# Side-chain swaps in a minibinder for an RNA 2',3'-cyclic phosphodiesterase

The site on this RNA 2',3'-cyclic phosphodiesterase, from the Parcubacteria group, posed a problem of mixed chemistry. A helical stretch rich in isoleucine and proline lay beside a strand with accessible backbone groups, with amides and a carboxylate around them. A binder had to cover hydrocarbon without stranding polar groups that would otherwise bond to water. All structures here were computed, and every outcome rests on predicted interface quality, not measured affinity.

Target sequence: MNYLRLFISLPVDAATTREITKKFTGLNLPWEKLKLIQPDQIHLTLKFLGDTPIDKIPPLIATLQEIKLNFQYLELTIENSIIFNSKTPKVLALKIKENKKLQTLFKAIEEKLFSAGLAHRENKKFSAHLNLARIKKTSQHKEFAKFTDWQVHKIIQASYFELKESVLTKKGPEYTTLQTFDL

Starting binder, a two-helix design of 63 residues: MSLRQLERRVRNLTQIVAALRRYIRETGNPGPSVIDALRRFEARLARAKAALEAEIARERRRQ

In silico complex, binder last:
């Protein structure tokens, strides 16, 4: 049985991702140590499914279709820059401020997939964020002080969520959308 | 996209289409999103097959 590496994500509107990326790439950072996430790949992960048998794709689509929240779209507020992980820097990201509709969507996905036997519940608290760059060389947090000092106060919009495949390549991950779902 | 990447894409899309068809056959009411997915994946598979054929032809011309 072939497996695909799957995740569920909320894409962000293109104008906003381009603006964020323009400002981000203007920061004085050690760019030789970073792999930029392109604007069209910036997204908010709602659920990581991991290696998933292809036979699970049809019931995943059917189950996710059952989520009818009728939000039309979400407005999300960037709270602050953050570096994951706190011990060893791996990712430069933007943290999303707590949002009730987003939490409702996250919880609906968790419950529907768990009830259908398609995914396990996550033990960690949901921490919404947008990854902007991966750190590809061993580094210390102090090297990215200009990022942690960066003040970003932006509202972002999303109008649907997606079931996506992730394929690791020599150039990094590449994403393919399998299906979209209205909010 | 390389020949190997195109072959992998065709193989995976073939399996997804087969899984979607089997799911629709085995359920009494698969829902509109599953029907739409089948149509979209069938179109993606047709395009992937055409791309593979084009790359095979290019490789033969190089040899």
């Amino acid at each position: 049985m072939n497996y695909l590496r799957l995740f569920i994500s909320l894409p962000v509107d293109a104008a906003t991702t381009r603006e964020i990326t323009k400002k981000f790439t203007g920061l004085n950072l050690p760019w030789e140590k970073l792999k930029l996430i392109q604007p069209d790949q910036i997204h908010l992960t709602l659920k990581f499914l991991g290696d998933t048998p292809i036979d699970k794709i049809p019931p995943l689509i059917a189950t996710l279709q059952e989520i009818k929240l009728n939000f039309q779209y979400l407005e999300l507020t960037i709270e602050n820059s953050i570096i994951f992980n706190s011990k060893t820097p791996k990712v430069l990201a933007l943290k999303i401020k707590e949002n009730k509709k987003l939490q409702t969507l996250f919880k609906a996905i968790e419950e529907k997939l768990f009830s259908a036997g398609l995914a396990h519940r996550e033990n960690k608290k949901f921490s919404a964020h947008l990854n902007l760059a991966r750190i590809k060389k061993t580094s210390q947090h102090k090297e990215f002080a200009k990022f942690t000092d960066w003040q970003v106060h932006k509202i972002i919009q999303a109008s649907y969520f997606e079931l996506k495949e992730s394929v690791l390549t020599k150039k990094g991950p590449e994403y393919t959308t399998l299906q979209t779902f209205d909010l | 996209m390389s020949l190997r990447q195109l072959e992998r894409r065709v193989r995976n899309l073939t399996q997804i289409v087969a899984a979607l068809r089997r799911y629709i056959r085995e359920t009494g009411n698969p829902g509109p999103s599953v029907i739409d997915a089948l149509r979209r994946f069938e179109a993606r598979l047709a395009r992937a097959k055409a791309a593979l054929e084009a790359e095979i032809a290019r490789e033969r011309r190089r040899q």

In the starting model, binder helix 1 ran from the target's Asn2 across Ile54, Ile57 and Pro58 to Ala62. Helix 2 met the target's Ile61, Ala62 and Gln65 and the strand from Thr177 to Gln179. Each mutant was built on the running best and compared with it. All swaps were in the binder.

## 1. L20F and D36P

As a result of L20F and D36P, much predicted affinity was lost. Binder Leu20 had touched target Pro58, and Phe20 also reached Ile57 and Ile61. Pro36 gave up the faint contact of Asp36 with target Gln179. Elsewhere, binder Gln15 lost its hold on target Asn2, and binder Ile16 left target Ile57. Proline lacks the backbone NH used in helical hydrogen bonds and may have disturbed helix 2, though the swaps were not separated. The starting design remained the running best.

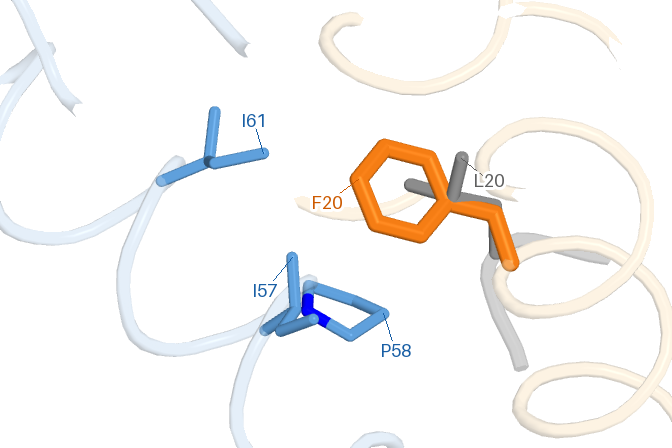
L20F beside target Ile57, Pro58 and Ile61, with the old side chain gray, the new one orange and target residues blue. Dashes in these pictures mark polar contacts in a single prediction; some don't hold up in repeat predictions, and the text doesn't count them.

## 2. R8Q and Q15L

Once R8Q and Q15L were made, the binder was predicted to grip more tightly than the running best. On helix 1, Leu15 gave up the hydrogen bond from Gln15 to target Asn2 but still lay against Asn2 and Ile54. Position 8 merely traded a glancing contact with target Val167 for one with Asn2. Covering Ile54 with hydrocarbon may have been worth more than the hydrogen bond. Both swaps were carried forward.

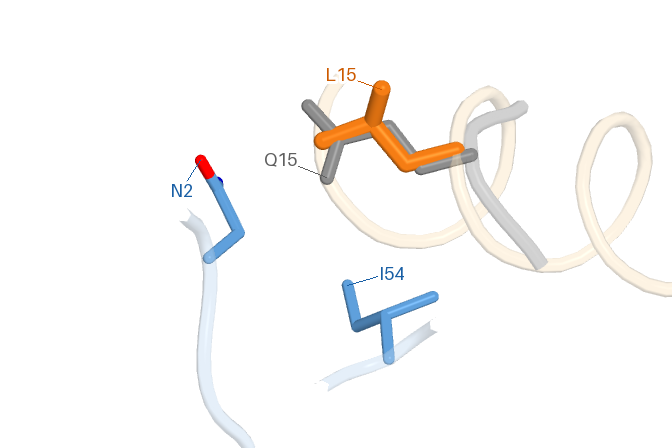
Q15L with target Asn2 and Ile54.

## 3. L20F and V34I

Computed for L20F and V34I: tighter binding. Binder Phe20 kept the leucine's contact with target Pro58 and added Ile61, while Ile34 on helix 2 rested against target Ala62 as valine had. The larger side chains plausibly filled the nonpolar interface more completely. Phe20 was evidently acceptable here, which cast further suspicion on the proline in mutant 1. Both swaps were kept.

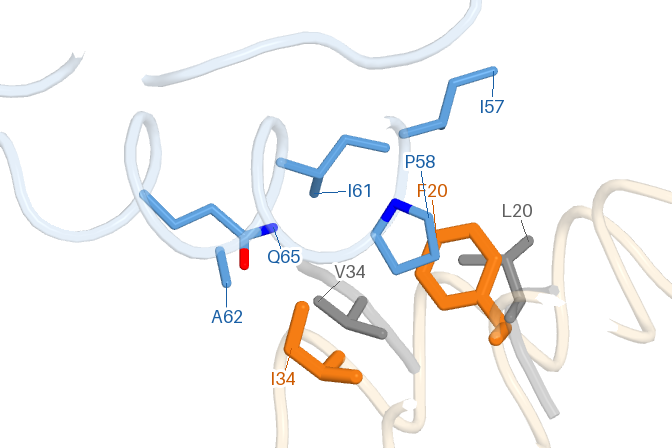
V34I and L20F with target Ile57, Pro58, Ile61, Ala62 and Gln65.

## 4. I16T and S33T

As a result of I16T and S33T, predicted affinity fell steeply. The mutant could not be placed reliably on the target, so its contacts were unreadable. Binder Ile16 had covered target Ile54 and Ile57, whereas Ser33 had only brushed target Gln65. Putting a smaller, hydroxyl-bearing side chain against the isoleucines seemed the likelier cause. Neither swap was kept.

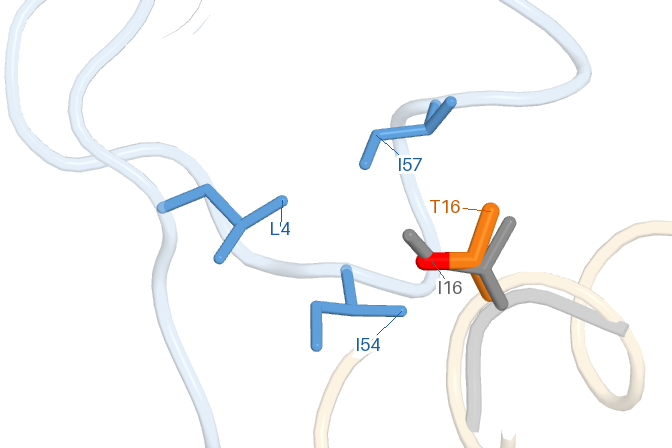
I16T with target Leu4, Ile54 and Ile57, the mutant laid onto the earlier design's pose.

## 5. Q5M and Y23W

Once Q5M and Y23W were made, the modelled grip was about as tight as that of the running best. Binder Trp23 covered target Pro58, Pro59 and Ala62, just as tyrosine had. Position 5 shifted a marginal contact from target Thr169 to Glu174. Aromatic faces stack well against proline rings, and either aromatic apparently served. The running best stood.

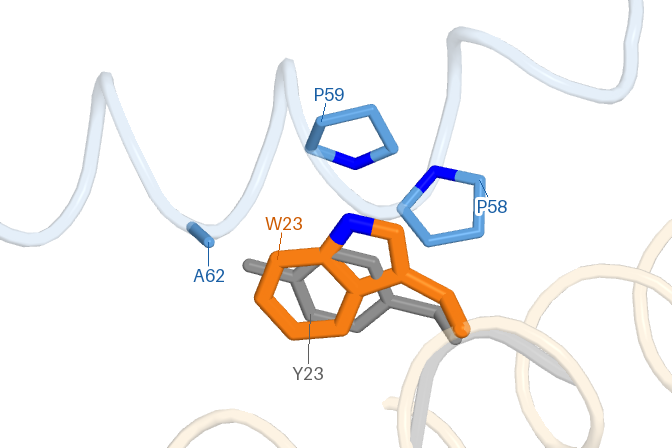
Y23W with target Pro58, Pro59 and Ala62.

## 6. I16M and Y23I

Computed for I16M and Y23I: far weaker binding. The binder adopted a different pose. Met16 touched target Asp55 and Pro58 instead of Ile54 and Ile57, and Ile23 met target Ile61 instead of the prolines and Ala62. Both replacements were nonpolar, suggesting that shape mattered as well as hydrophobicity at one or both positions. The pair was dropped.

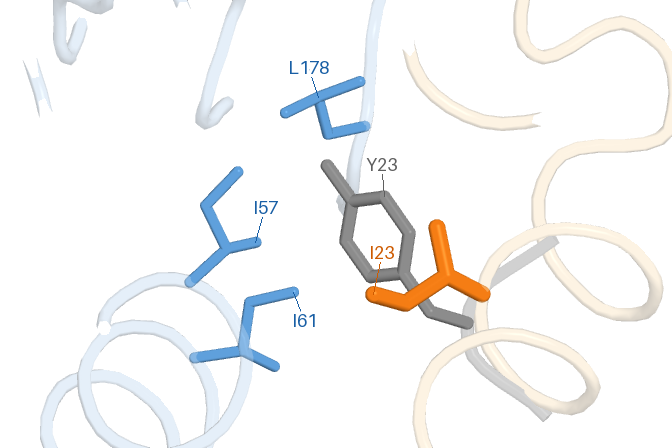
Y23I with target Ile57, Ile61 and Leu178, the old binder laid onto the new pose.

## 7. L15I and F20Y

As a result of L15I and F20Y, the binder lost a great deal of predicted affinity. No trustworthy binding arrangement emerged. Binder Leu15 had lain against target Asn2 and Ile54, and Phe20 against Pro58 and Ile61. Tyrosine may have pushed a hydroxyl into nonpolar surroundings, while isoleucine's branch near the backbone may have fitted poorly. Neither was retained.

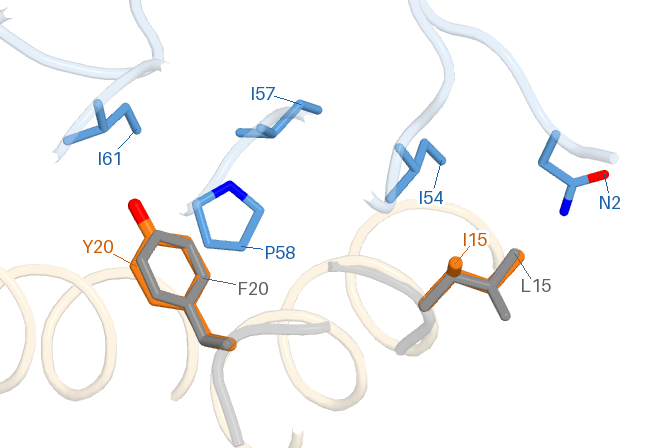
F20Y and L15I with target Asn2, Ile54, Ile57, Pro58 and Ile61.

## 8. I16F, F20Y and Y23N

Once I16F, F20Y and Y23N were made, the predicted grip was far looser. Again the binder's placement was too uncertain to interpret. The swaps put a bulky ring where Ile16 had met target Ile54 and Ile57, added a hydroxyl to the ring that had faced Ile61, and removed the aromatic cover from the target prolines. Any of these could have been responsible, and all were discarded.

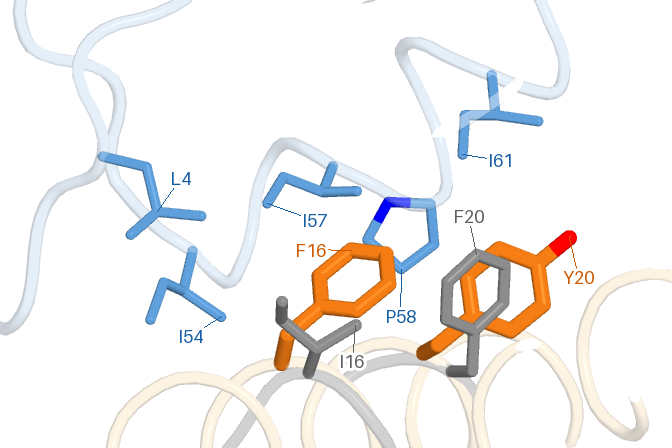
I16F and F20Y with target Leu4, Ile54, Ile57, Pro58 and Ile61, the mutant laid onto the earlier design's pose.

## 9. R40Y and R44M

Computed for R40Y and R44M: tighter binding. On helix 2, Arg40 had hydrogen-bonded to target Gln179, whereas Tyr40 bonded to the backbone of Thr177 and leaned against Leu178. Binder Arg44 had touched target Leu178 and bonded to its backbone, but Met44 only grazed Thr176 and Thr177. The tyrosine's contacts may have helped, as may shedding positive charge beside the strand. This became the running best.

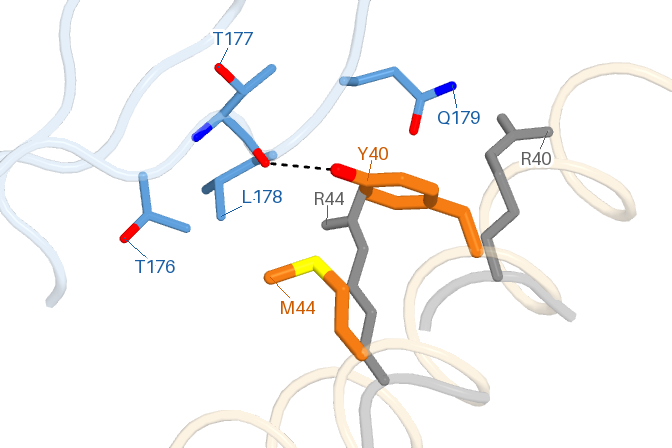
R40Y and R44M with target Thr176, Thr177, Leu178 and Gln179.

## 10. F20L, I34V and M44K

As a result of F20L, I34V and M44K, computed affinity dropped sharply. Binder Leu20 kept target Pro58 but lost Ile61, Val34 still met Ala62, and Lys44 only skimmed Thr176. The pose shifted, separating binder Asn12, Ile16 and Tyr40 from target Leu4, Ile57 and Leu178, respectively. Undoing the swaps of mutant 3 probably loosened the packing, although the lysine could have contributed. None was kept.

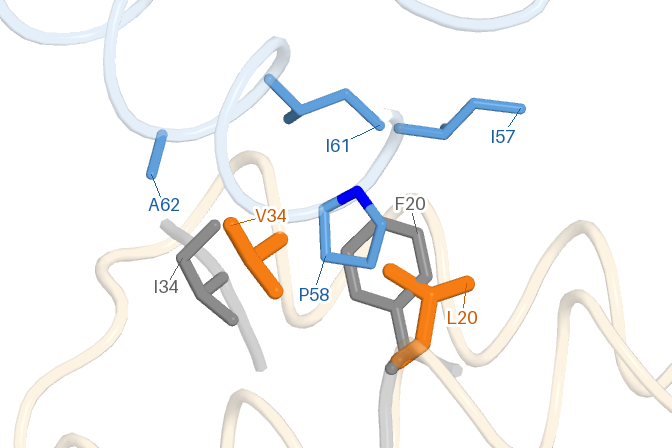
I34V and F20L with target Ile57, Pro58, Ile61 and Ala62.

## 11. R11K and R22K

Once R11K and R22K were made, the binder was expected to hold about as tightly as before. Binder Arg22 had formed a salt bridge with target Asp55, but Lys22 found no lasting partner. Lys11 brushed target Asn2, where arginine had made no regular contact. The bridge therefore looked dispensable, at least with the positive charge preserved. The running best was unchanged.

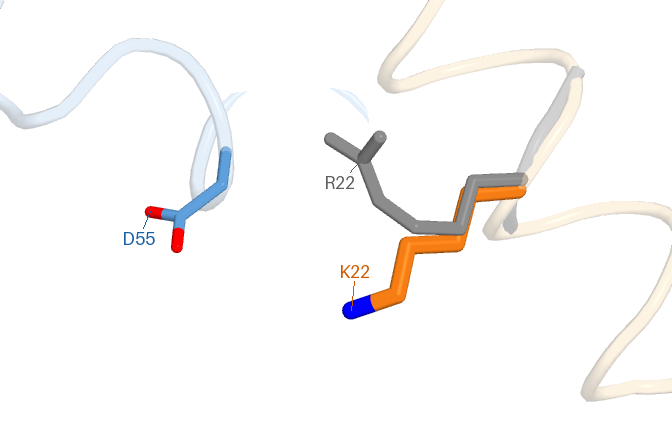
R22K with target Asp55.

## 12. R11F and M44T

Computed for R11F and M44T: much weaker binding. Binder Phe11 made only a fleeting contact with target Asn2, and Thr44 lost the methionine's light touch on target Thr176 and Thr177. Such small contact changes did not explain the result. An exposed ring, or threonine's poorer helix propensity, might have been responsible. Both swaps were dropped.

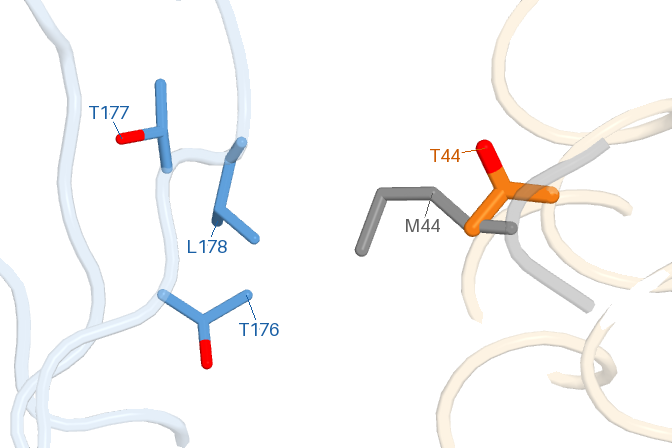
M44T with target Thr176, Thr177 and Leu178.

## 13. A37Q, Y40R and M44S

As a result of A37Q, Y40R and M44S, predicted affinity was greatly reduced. Binder Ala37 had been just within reach of target Ile61 and Gln179. Gln37 pressed against both and hydrogen-bonded to Gln179 and the Leu178 backbone. Arg40 exchanged the tyrosine's contacts for a bond to target Gln179, Ser44 lost touch with the target, and binder Asn12 left target Ile54. The new hydrogen bonds apparently could not offset lost packing or crowding at position 37. The mutant was set aside.

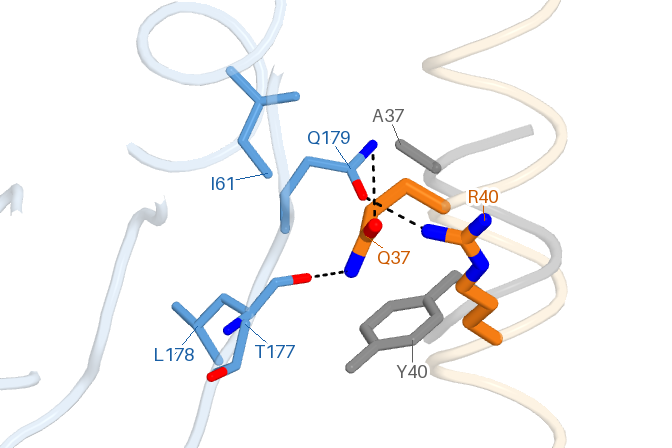
A37Q and Y40R with target Ile61, Thr177, Leu178 and Gln179.

## 14. G31S, Y40D and A57E

Once G31S, Y40D and A57E were made, the modelled grip was tighter than that of the running best. Binder Asp40 gave up the tyrosine's contacts with target Thr177 and Leu178 and hydrogen-bonded to Gln179. Ser31, in the binder's loop, grazed target Gln65, while binder position 57 stayed clear of the target. The contacts did not readily explain the gain, since Arg40 had also bonded to Gln179. A less positive binder or a steadier loop may have helped. All three swaps were carried forward.

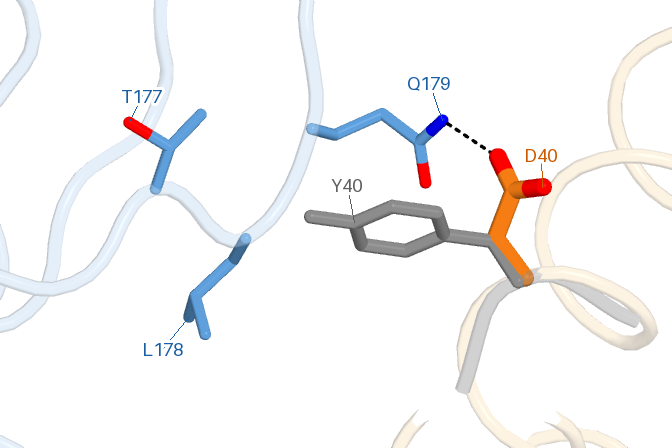
Y40D with target Thr177, Leu178 and Gln179.

## 15. Q5L and S33N

Computed for Q5L and S33N: essentially unaltered binding. Like the serine before it, binder Asn33 lay against target Gln65 and made a backbone hydrogen bond with it. Leu5 stayed peripheral, brushing target Val167 as well as Thr169. A bond made through the backbone could plausibly survive a change of side chain. Neither swap was adopted.

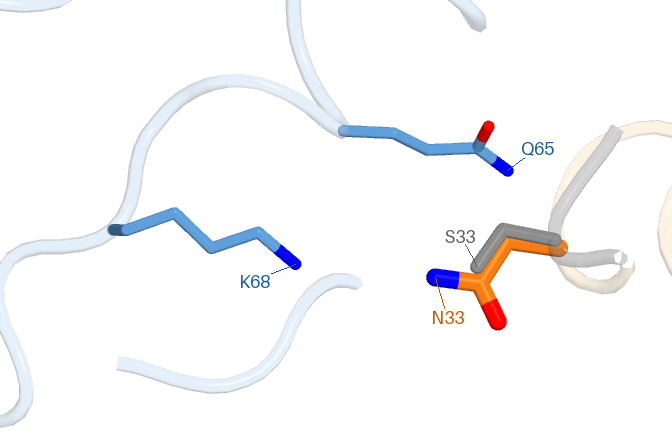
S33N with target Gln65 and Lys68.

## 16. R22Y and A37M

As a result of R22Y and A37M, much of the predicted affinity was lost. Binder Tyr22 gave up the salt bridge to target Asp55 and gained nothing. Met37 pressed against target Ile61, Gln65 and Gln179, which alanine had only approached, while binder Ser33 lost Gln65 and Asp40 lost its bond to Gln179. Because mutant 11 had tolerated a broken bridge, wedging by Met37 seemed the likelier cause, though losing the charge at position 22 could also have mattered. Both were discarded.

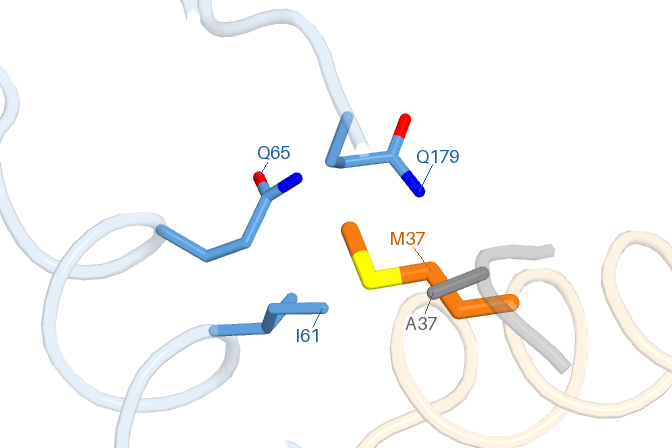
A37M with target Ile61, Gln65 and Gln179.

## 17. S33G and A50V

Once S33G and A50V were made, the predicted grip stayed about the same. Binder Gly33 lost the serine's packing against target Gln65 but kept the backbone hydrogen bond. Binder position 50 remained out of contact. This supported the idea that position 33 worked mainly through its backbone. The running best stood.

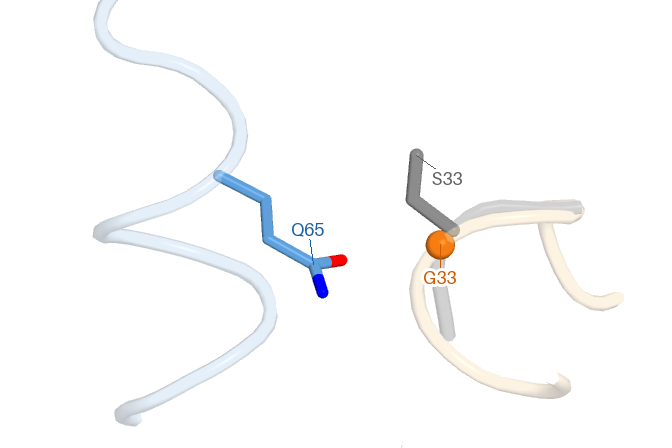
S33G with target Gln65.

## 18. F20I and I34T

Computed for F20I and I34T: weaker binding. Binder Ile20 kept target Pro58 but no longer reached Ile61, and Thr34 lost the isoleucine's contact with Ala62. As in mutant 10, smaller side chains at these positions probably left the nonpolar surface less well covered. Neither was kept.

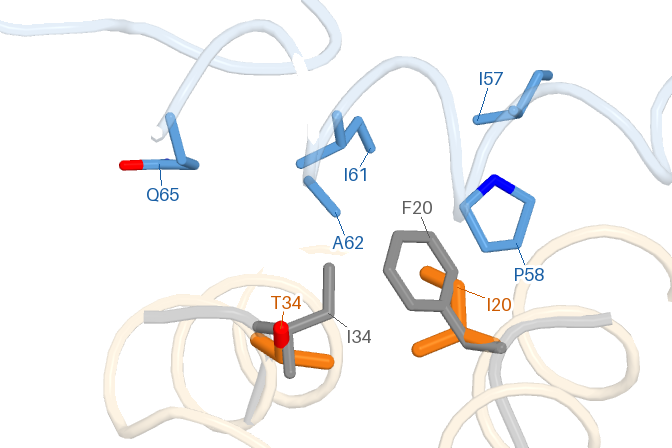
F20I and I34T with target Ile57, Pro58, Ile61, Ala62 and Gln65.

## What the target asked of a binder

Mutant 14 was the overall best, with a confidently modelled interface and far stronger predicted binding than the start. It carried R8Q, Q15L, L20F, G31S, V34I, R40D, R44M and A57E.

Final binder: MSLRQLEQRVRNLTLIVAAFRRYIRETGNPSPSIIDALRDFEAMLARAKAALEAEIERERRRQ

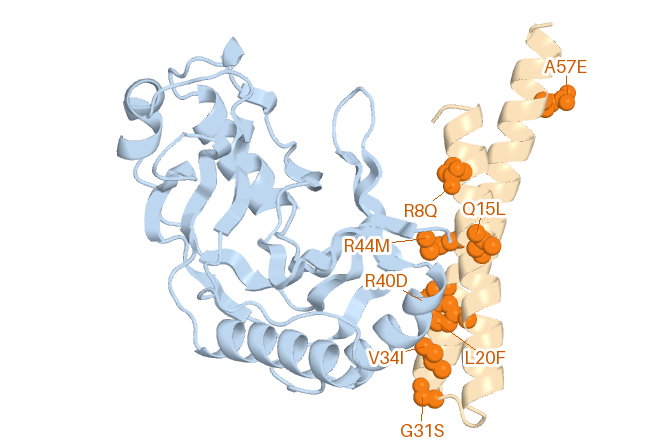
The whole final complex, with the target pale blue, the binder pale orange and side chains that differ from the start shown as orange spheres.

The predictions favored close nonpolar cover of the target's helical patch. On binder helix 1, that meant Leu15 against target Ile54, Ile16 against Ile54 and Ile57, Phe20 across Pro58 and Ile61, and tyrosine or tryptophan at position 23 over the prolines. On helix 2, it meant Ile34 against target Ala62. Binder Asn12, Ala19 and Phe41 completed the packing but were never varied.

The edges were more permissive. Binder position 33 held target Gln65 as serine, asparagine or glycine, and position 22 accepted arginine or lysine near target Asp55. Beside the target strand, the favored designs had aspartate or tyrosine at binder position 40 and methionine at 44.

Because swaps always came in groups, the warnings remained inferences. The predictions disfavored replacing binder Ile16 or Met44, shrinking or hydroxylating Phe20, shrinking Ile34, removing the ring at 23 and placing proline at 36. They also favored leaving Ala37 small, since both larger residues tried there gained contacts in mutants predicted to bind far more weakly.